Fitting a helical minibinder to an archaeal DUF3795 protein

How does a small protein cover a surface that is both greasy and charged? That was the problem posed by this site on a DUF3795 domain-containing protein from a Candidatus Bathyarchaeota archaeon. Aromatic and aliphatic side chains lay among aspartates, lysines and arginines, and a partner that shields the former from water must also accommodate the latter. All structures and binding effects here were computed, and none has been checked by experiment.

The target sequence: MLSFHTHFLQNIIAKQSRLFFVNKNLLSRCGIYCGACYVYRAERDCGEFIREIAKWQKVELDQVKCNGCFAPEEEKWPNCRKCWPWKCLEEKGLDFCYKCDSFWDYSCERYRSMEEFCLERGESIRQNMVRMMADAEKYLAEQEKHWRCPSCNEPYSWYEKTCHHCGKSLNRKDLVS

The starting binder: NRALRRILQRLDEAKQAGPSALSSPEVKEASARPLARVKASMSPERRAEFDRNFARYVAGEIGSEALL

Modelled complex:
């Protein structure tokens, strides 16, 4: 009872607030920005978008949940639990790819392959990694603004061609600089 | 020196976060071992010159090309 009431009030306050909230669980091990993940966004935006994601992923609505890369394991989307970067870093006793020597001399073939994939889609996880290392709070603030629809100013997700809030066509290629 | 060029590329990219980015403890800690490995192959004279110029690079007085 109190848990539902408290959650309801927190949602109302956050919805009415114009203040920017920084979720440090959205720092990532590899540089992918989880705040724009279709699972993360679907859980928060609900409506038709979460139904579309649940259908696409072939799961129930209440399974479409993720609180970010550094959230507790049970709060992460199953495909991101023990992902390749997490598994590799745990074996090395590291928490971020930028703490690995192979990041610095760019000798990690698997990381280069991920970067190439993301670059084709308009994002550099390598640049994200160095920027979060340099100033994590500024990085998160910039990413949150970067992934907002230019028409309605609502957050959208990776791979969307049109904003799920307002239908504005999103030009993904203009997001890489 | 290929490794040094790539390390400096990462540091140049980190500088885009702001003028004090290379002074942050996190950047210093993460780059320390890669830099030490490259410096280990330098003569004492080359290393001393590198260290002086690196301090100026971090301060924004010279570009990374001066370190090569």
């Amino acid at each position: 009872m109190l848990s539902f009431h408290t959650h309801f009030l927190q949602n109302i306050i956050a919805k009415q607030s114009r203040l920017f909230f920084v979720n440090k669980n959205l720092l990532s091990r590899c540089g992918i920005y989880c705040g724009a993940c279709y699972v993360y966004r679907a859980e928060r935006d609900c409506g038709e978008f979460i139904r579309e994601i649940a259908k696409w992923q072939k799961v129930e609505l209440d399974q479409v949940k993720c609180n970010g890369c550094f959230a507790p394991e049970e709060e992460k989307w199953p495909n991101c639990r023990k992902c390749w970067p997490w598994k590799c870093l745990e074996e090395k006793g590291l928490d971020f790819c930028y703490k690995c020597d192979s990041f610095w001399d760019y000798s990690c073939e698997r990381y280069r392959s991920m970067e190439e994939f993301c670059l084709e889609r308009g994002e550099s996880i390598r640049q994200n990694m160095v920027r979060m290392m340099a100033d994590a709070e500024k990085y998160l603030a910039e990413q949150e603004k970067h992934w907002r629809c230019p028409s309605c100013n609502e957050p959208y997700s990776w791979y969307e061609k049109t904003c799920h809030h307002c239908g504005k066509s999103l030009n993904r290629k203009d997001l890489v600089s | 020196n290929r490794a040094l060029r790539r390390i400096l590329q990462r540091l140049d990219e980190a500088k885009q976060a702001g003028p004090s980015a290379l002074s942050s403890p996190e950047v210093k800690e993460a780059s320390a071992r890669p830099l030490a490995r490259v410096k280990a192959s330098m003569s004492p004279e080359r290393r001393a010159e590198f260290d002086r110029n690196f301090a100026r690079y971090v301060a924004g007085e010279i570009g990374s090309e001066a370190l090569l």

The binder had 68 residues, so any higher number belongs to the target. Its first two helices met around target W104, with I7, R10 and L11 on the first and A30, S31 and P34 on the second. This design began as the current lead, against which each trial was judged until another replaced it.

Trial 1 combined A21→M with V27→S and was predicted to weaken binding greatly. Binder A21, in the loop between the helices, had only grazed target A134, while V27 in the second helix had rested on M133 and A134. The variant could not be placed reliably. A small polar serine may suit that nonpolar patch poorly, but the methionine could also have been responsible.

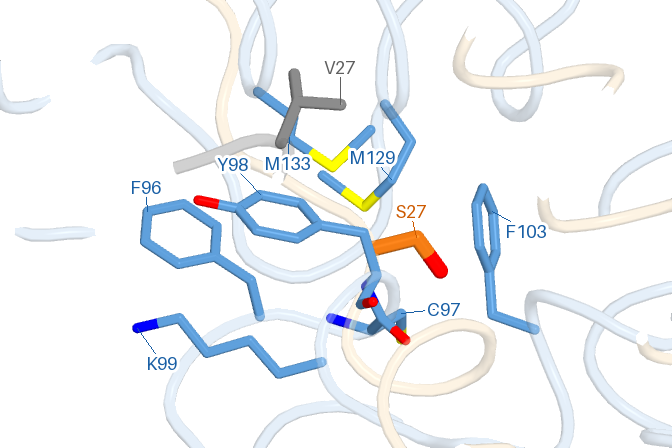
V27→S near target Y98 and M133, overlaid on the lead's pose, with the old side chain gray, the new one orange and target residues blue. Here and below, any dashes link polar atoms that lie close in one sampled model; the discussion ignores those that don't recur across predictions.

In trial 2, E13→F alone was computed to be strongly unfavorable. This first-helix glutamate had formed a salt bridge with target R126 and lain against V130. Phenylalanine cannot pair with a charge, a plausible explanation, although no trustworthy complex emerged to confirm it.

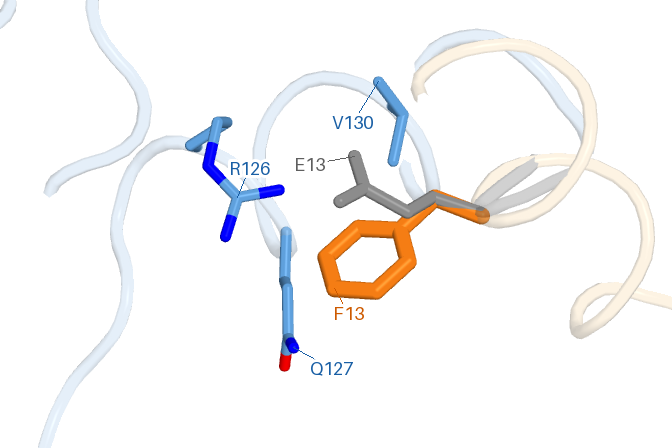
E13→F beside target R126, Q127 and V130, overlaid on the lead's pose.

Trial 3, L11→Y with R33→K, was predicted to weaken binding sharply. Binder L11 had touched target W104, and R33, in the second helix, had paired with D101. Tyrosine added bulk and a hydroxyl, while lysine kept the charge with less reach. The binding mode became uncertain, and neither change could be singled out.

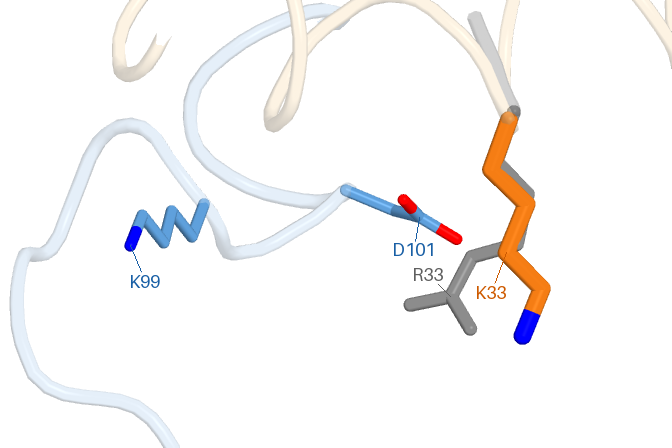
R33→K near target K99 and D101, overlaid on the lead's pose.

E26→D, in trial 4, was computed to be highly unfavorable. From the second helix, the glutamate had hydrogen-bonded to target Y98, lain against Y98 and M133, and formed a salt bridge with K99. The variant had no dependable placement. Since aspartate keeps the charge but is one carbon shorter, reach or helix-forming tendency probably mattered.

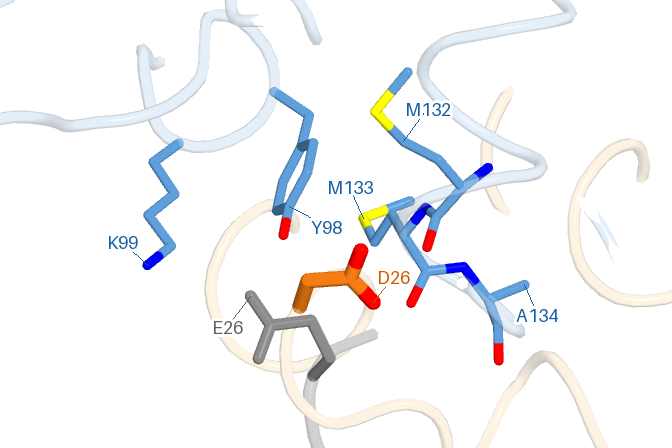
E26→D near target Y98, K99 and M133, overlaid on the lead's pose.

Trial 5 made R37→Q, with a large predicted weakening of binding. This second-helix arginine had supplied another salt bridge to target D101. Neutral glutamine cannot replace that attraction, which may be why the model found no convincing complex.

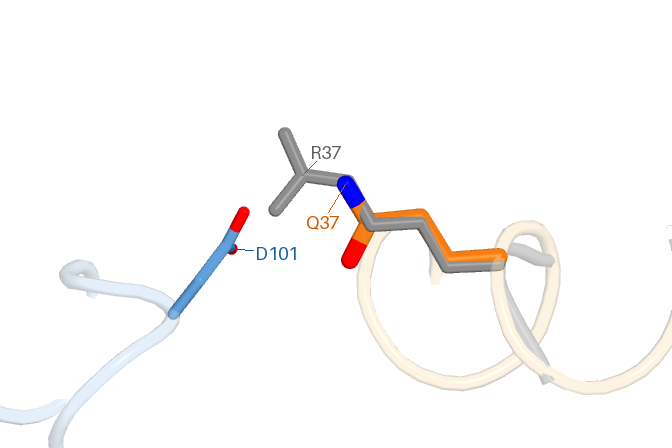
R37→Q near target D101, overlaid on the lead's pose.

For trial 6, R33→L and R37→Y together were computed to be very unfavorable. Both of the binder's charged partners for target D101 became neutral, largely hydrophobic residues. The complex was again ill-defined, consistent with that carboxylate needing positive charge nearby.

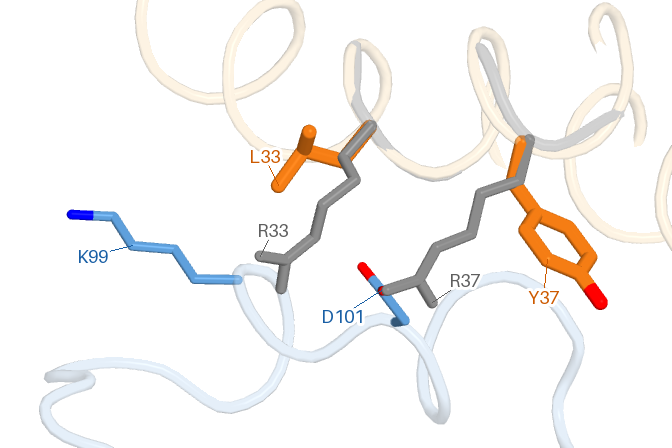
R33→L and R37→Y near target K99 and D101, overlaid on the lead's pose.

Trial 7 paired R6→Y with I7→L and was predicted to strengthen binding greatly. In the first helix, tyrosine kept the arginine's packing on target D105 and Y106 but lost its hydrogen bond to the D105 backbone. Leucine only brushed W104, where isoleucine had packed. These contacts did not explain the gain, though an aromatic ring may suit the surface by Y106. Both mutations entered the current lead.

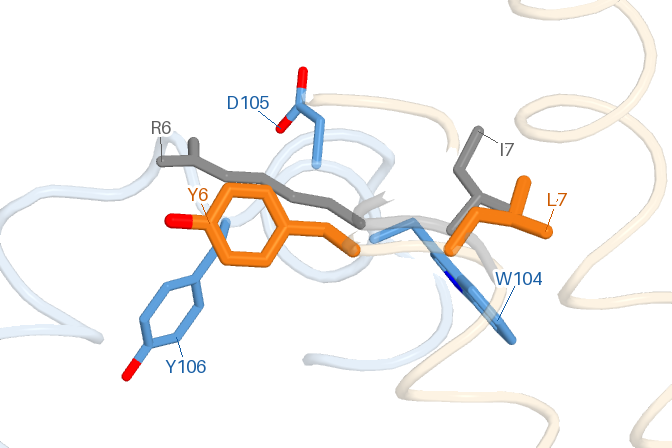
R6→Y and I7→L beside target W104, D105 and Y106.

In trial 8, R33→K with P34→H was computed to be strongly unfavorable. Lysine preserved the salt bridge to target D101, and histidine touched D101 as well as the proline's partner, W104. The first helix gained some contacts, but binder E26 lost its hold on target Y98, and Q16 its hydrogen bond to R131. Replacing a rigid proline may have shifted the second helix, though the lysine's share was unknown.

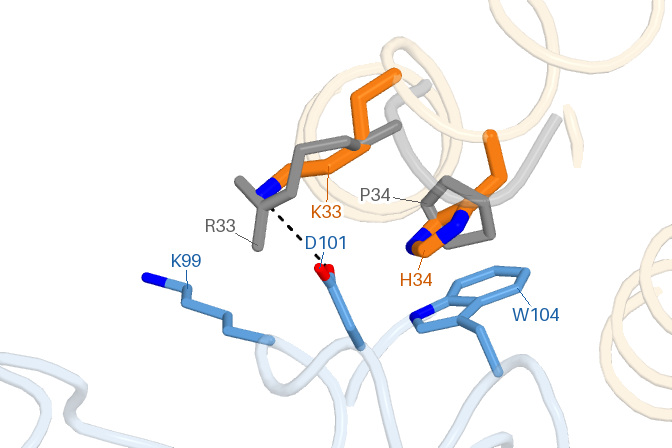
R33→K and P34→H near target K99, D101 and W104.

Trial 9 introduced G18→E, which was predicted to strengthen binding. The loop glycine had scarcely reached target K138. Glutamate formed a salt bridge with it and lay against A134 and D135, despite sharing the latter's charge. Binder A17 and A21 also settled against the target, while Q16 lost its bond to R131 and V27 left A134. Giving this position a side chain apparently helped seat the loop, and E18 joined the current lead.

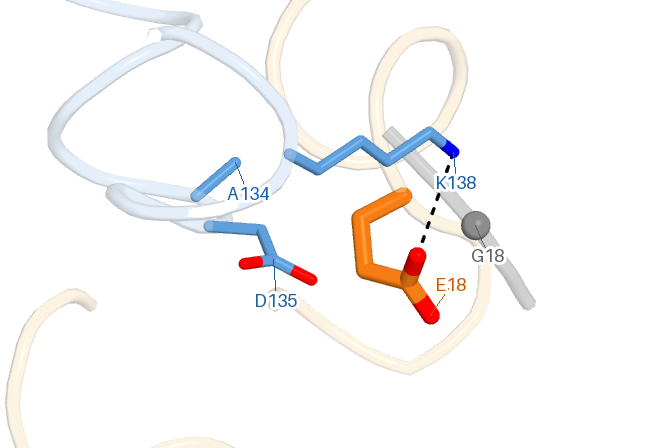
G18→E beside target A134, D135 and K138.

V27→A with R33→T, trial 10, was predicted to weaken binding severely. Binder V27 had covered target M133, and R33 had paired with D101. Trimming the first and neutralizing the second plausibly removed two supports of the second helix, but the resulting model was too uncertain to show this.

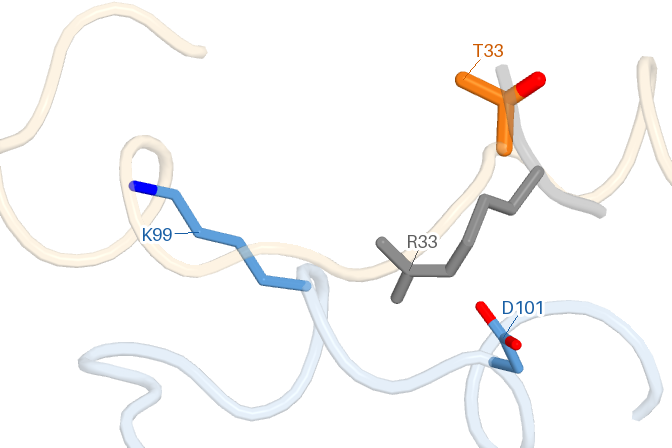
R33→T near target K99 and D101, overlaid on the lead's pose.

Trial 11, Y6→L with A30→V, left predicted binding essentially unchanged. Leucine still touched target D105 but no longer Y106. Valine, in the second helix, kept contact with Y98 and added K99, but lacked the alanine's backbone hydrogen bond to W104. Binder R10 gained contacts with F103 and V130. Gains and losses may have cancelled, and the current lead stayed.

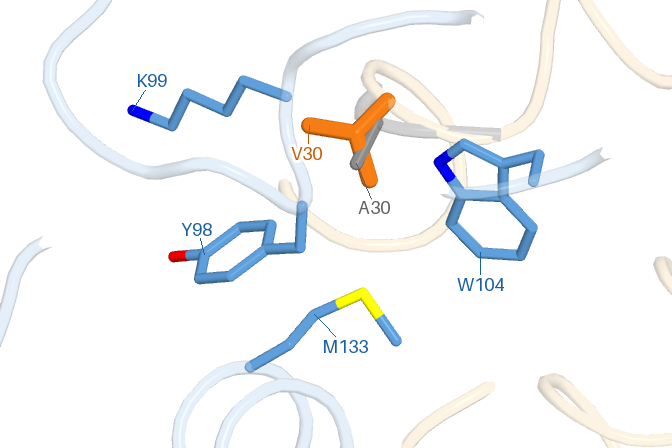
A30→V among target Y98, K99, W104 and M133.

In trial 12, Y6→F and E18→N were computed to be favorable. Phenylalanine kept the packing on target D105 and Y106, suggesting the hydroxyl was dispensable. Asparagine gave up the K138 salt bridge but hydrogen-bonded to the A134 backbone and removed a negative charge beside D135. Binder R10 also gained a bond to the F103 backbone and packing on Y106 and V130. The credit could not be divided, and both mutations passed into the current lead.

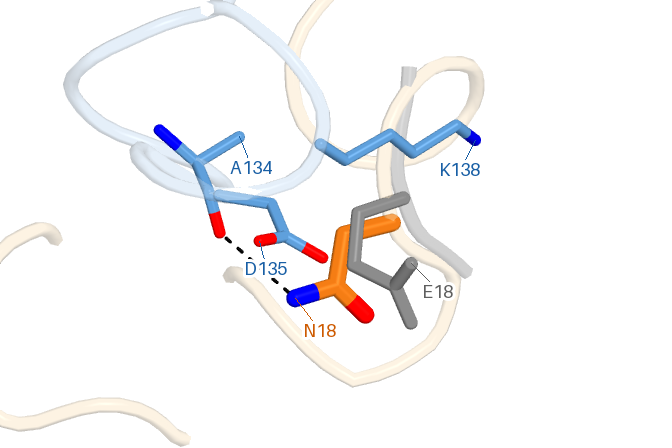
E18→N beside target A134, D135 and K138.

Trial 13 brought F6→D and R10→A, and binding was predicted to weaken. Aspartate still touched target D105 and Y106, and its backbone bonded to R126, but it set one acid beside another. Binder R10 had spanned F103, W104, Y106, R126 and V130, whereas alanine reached only W104. E13 also lost its salt bridge to R126. The reduced coverage was a likely contributor.

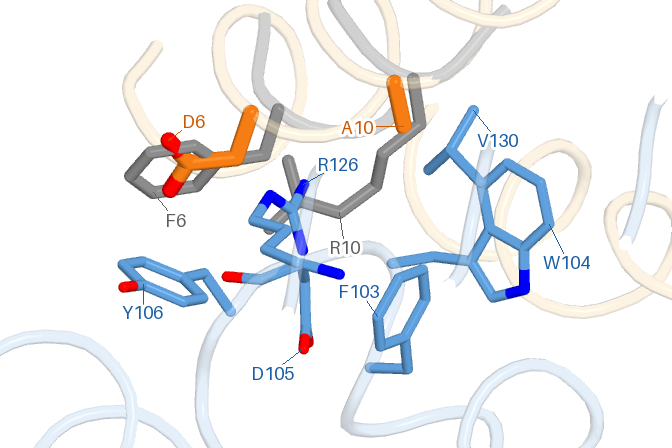
F6→D and R10→A near target F103, W104, D105, Y106 and R126.

V27→A with A30→M, in trial 14, was computed to be markedly unfavorable. Binder position 27 lost steady contact with target M133. Methionine kept the interactions of A30 with Y98 and W104 and added K99, yet binder E26 lost its K99 salt bridge and Y98 packing, and S31 left W104. The longer side chain may have crowded its neighbors, or the missing valine may have loosened the helix.

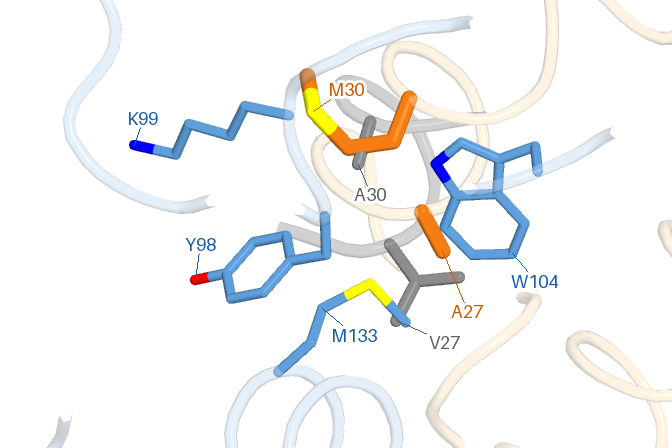
V27→A and A30→M near target Y98, K99, W104 and M133.

Trial 15, A21→I with R33→H, was predicted to weaken binding. Isoleucine touched target A134 just as alanine had. Histidine, usually neutral, offered D101 a hydrogen bond in place of a salt bridge. Binder E26 also lost its pairing with K99, and A17 its contact with R131. The lost ion pairs were a reasonable suspect, though isoleucine may have contributed.

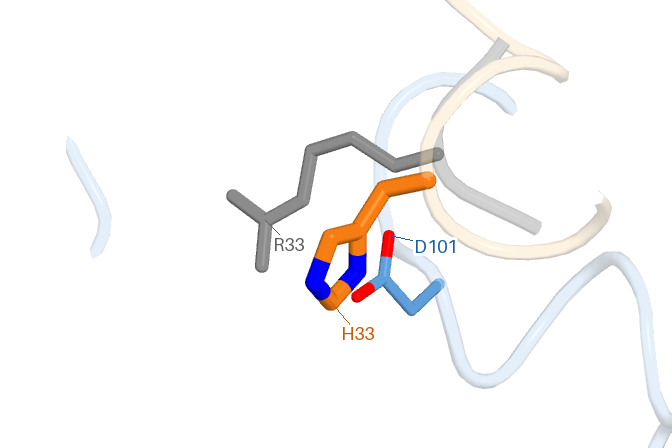
R33→H beside target D101.

In trial 16, E13→H and A21→E were computed to be deeply unfavorable, with no reliable complex. Histidine removed the binder's acidic partner for target R126, as phenylalanine had earlier. Glutamate put a charge where alanine had met the methyl group of A134. Either could have been costly.

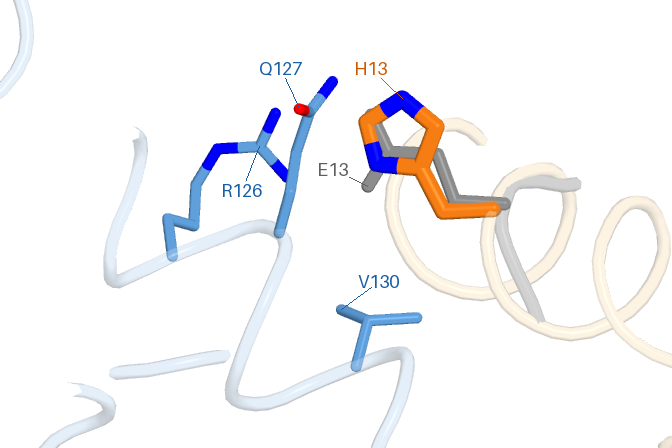
E13→H near target R126, Q127 and V130, overlaid on the lead's pose.

Trial 17 combined F6→V with R10→E and was predicted to weaken binding greatly. Valine still touched target D105 and Y106. Glutamate turned a like-charge encounter with R126 into a salt bridge and hydrogen-bonded to Y106, but lost both the packing and the backbone bond at F103. Binder L7 lost its backbone bond to W104, and P34 its contact with D101. The new ion pair apparently could not compensate for these losses and the smaller residue at position 6.

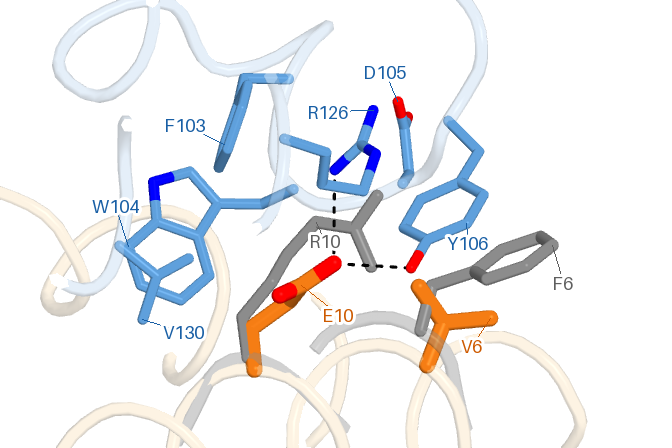
F6→V and R10→E near target F103, W104, Y106 and R126.

The best design overall came from trial 12, carrying R6→F, I7→L and G18→N relative to the start. It was predicted to bind far more strongly, with a confidently modeled interface.

Its sequence: NRALRFLLQRLDEAKQANPSALSSPEVKEASARPLARVKASMSPERRAEFDRNFARYVAGEIGSEALL

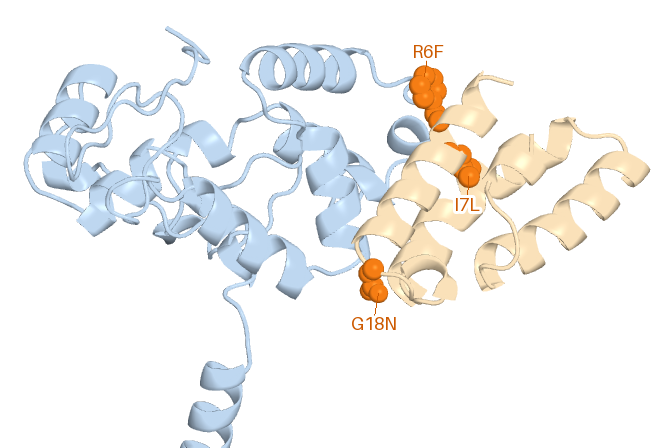
The whole final complex, with the target pale blue, the binder pale orange and side chains that differ from the start as orange spheres.

For this target, the predictions favored enclosing W104 with binder L7, R10, L11, A30, S31 and P34. They favored an aromatic ring at position 6 against target D105 and Y106, although leucine was tolerated in one pairing. At position 10 they favored a long arginine reaching target F103, even with R126 nearby. In the loop, position 18 did best with a polar side chain at target A134, with asparagine in the best design. Alanine at 21 and valine at 27 suited the nonpolar patch at target A134 and M133.

Around that core, the predictions favored matched charges: binder E13 for target R126, the full length of E26 for Y98 and K99, and R33 for D101. R37 also seemed worth keeping, although its salt bridge was absent from the final model. The clearest changes to avoid, each tested alone, were phenylalanine at 13, aspartate at 26 and glutamine at 37. Paired mutations argued more tentatively against replacing R10 or R33, shrinking V27, enlarging A21, or putting methionine at 30.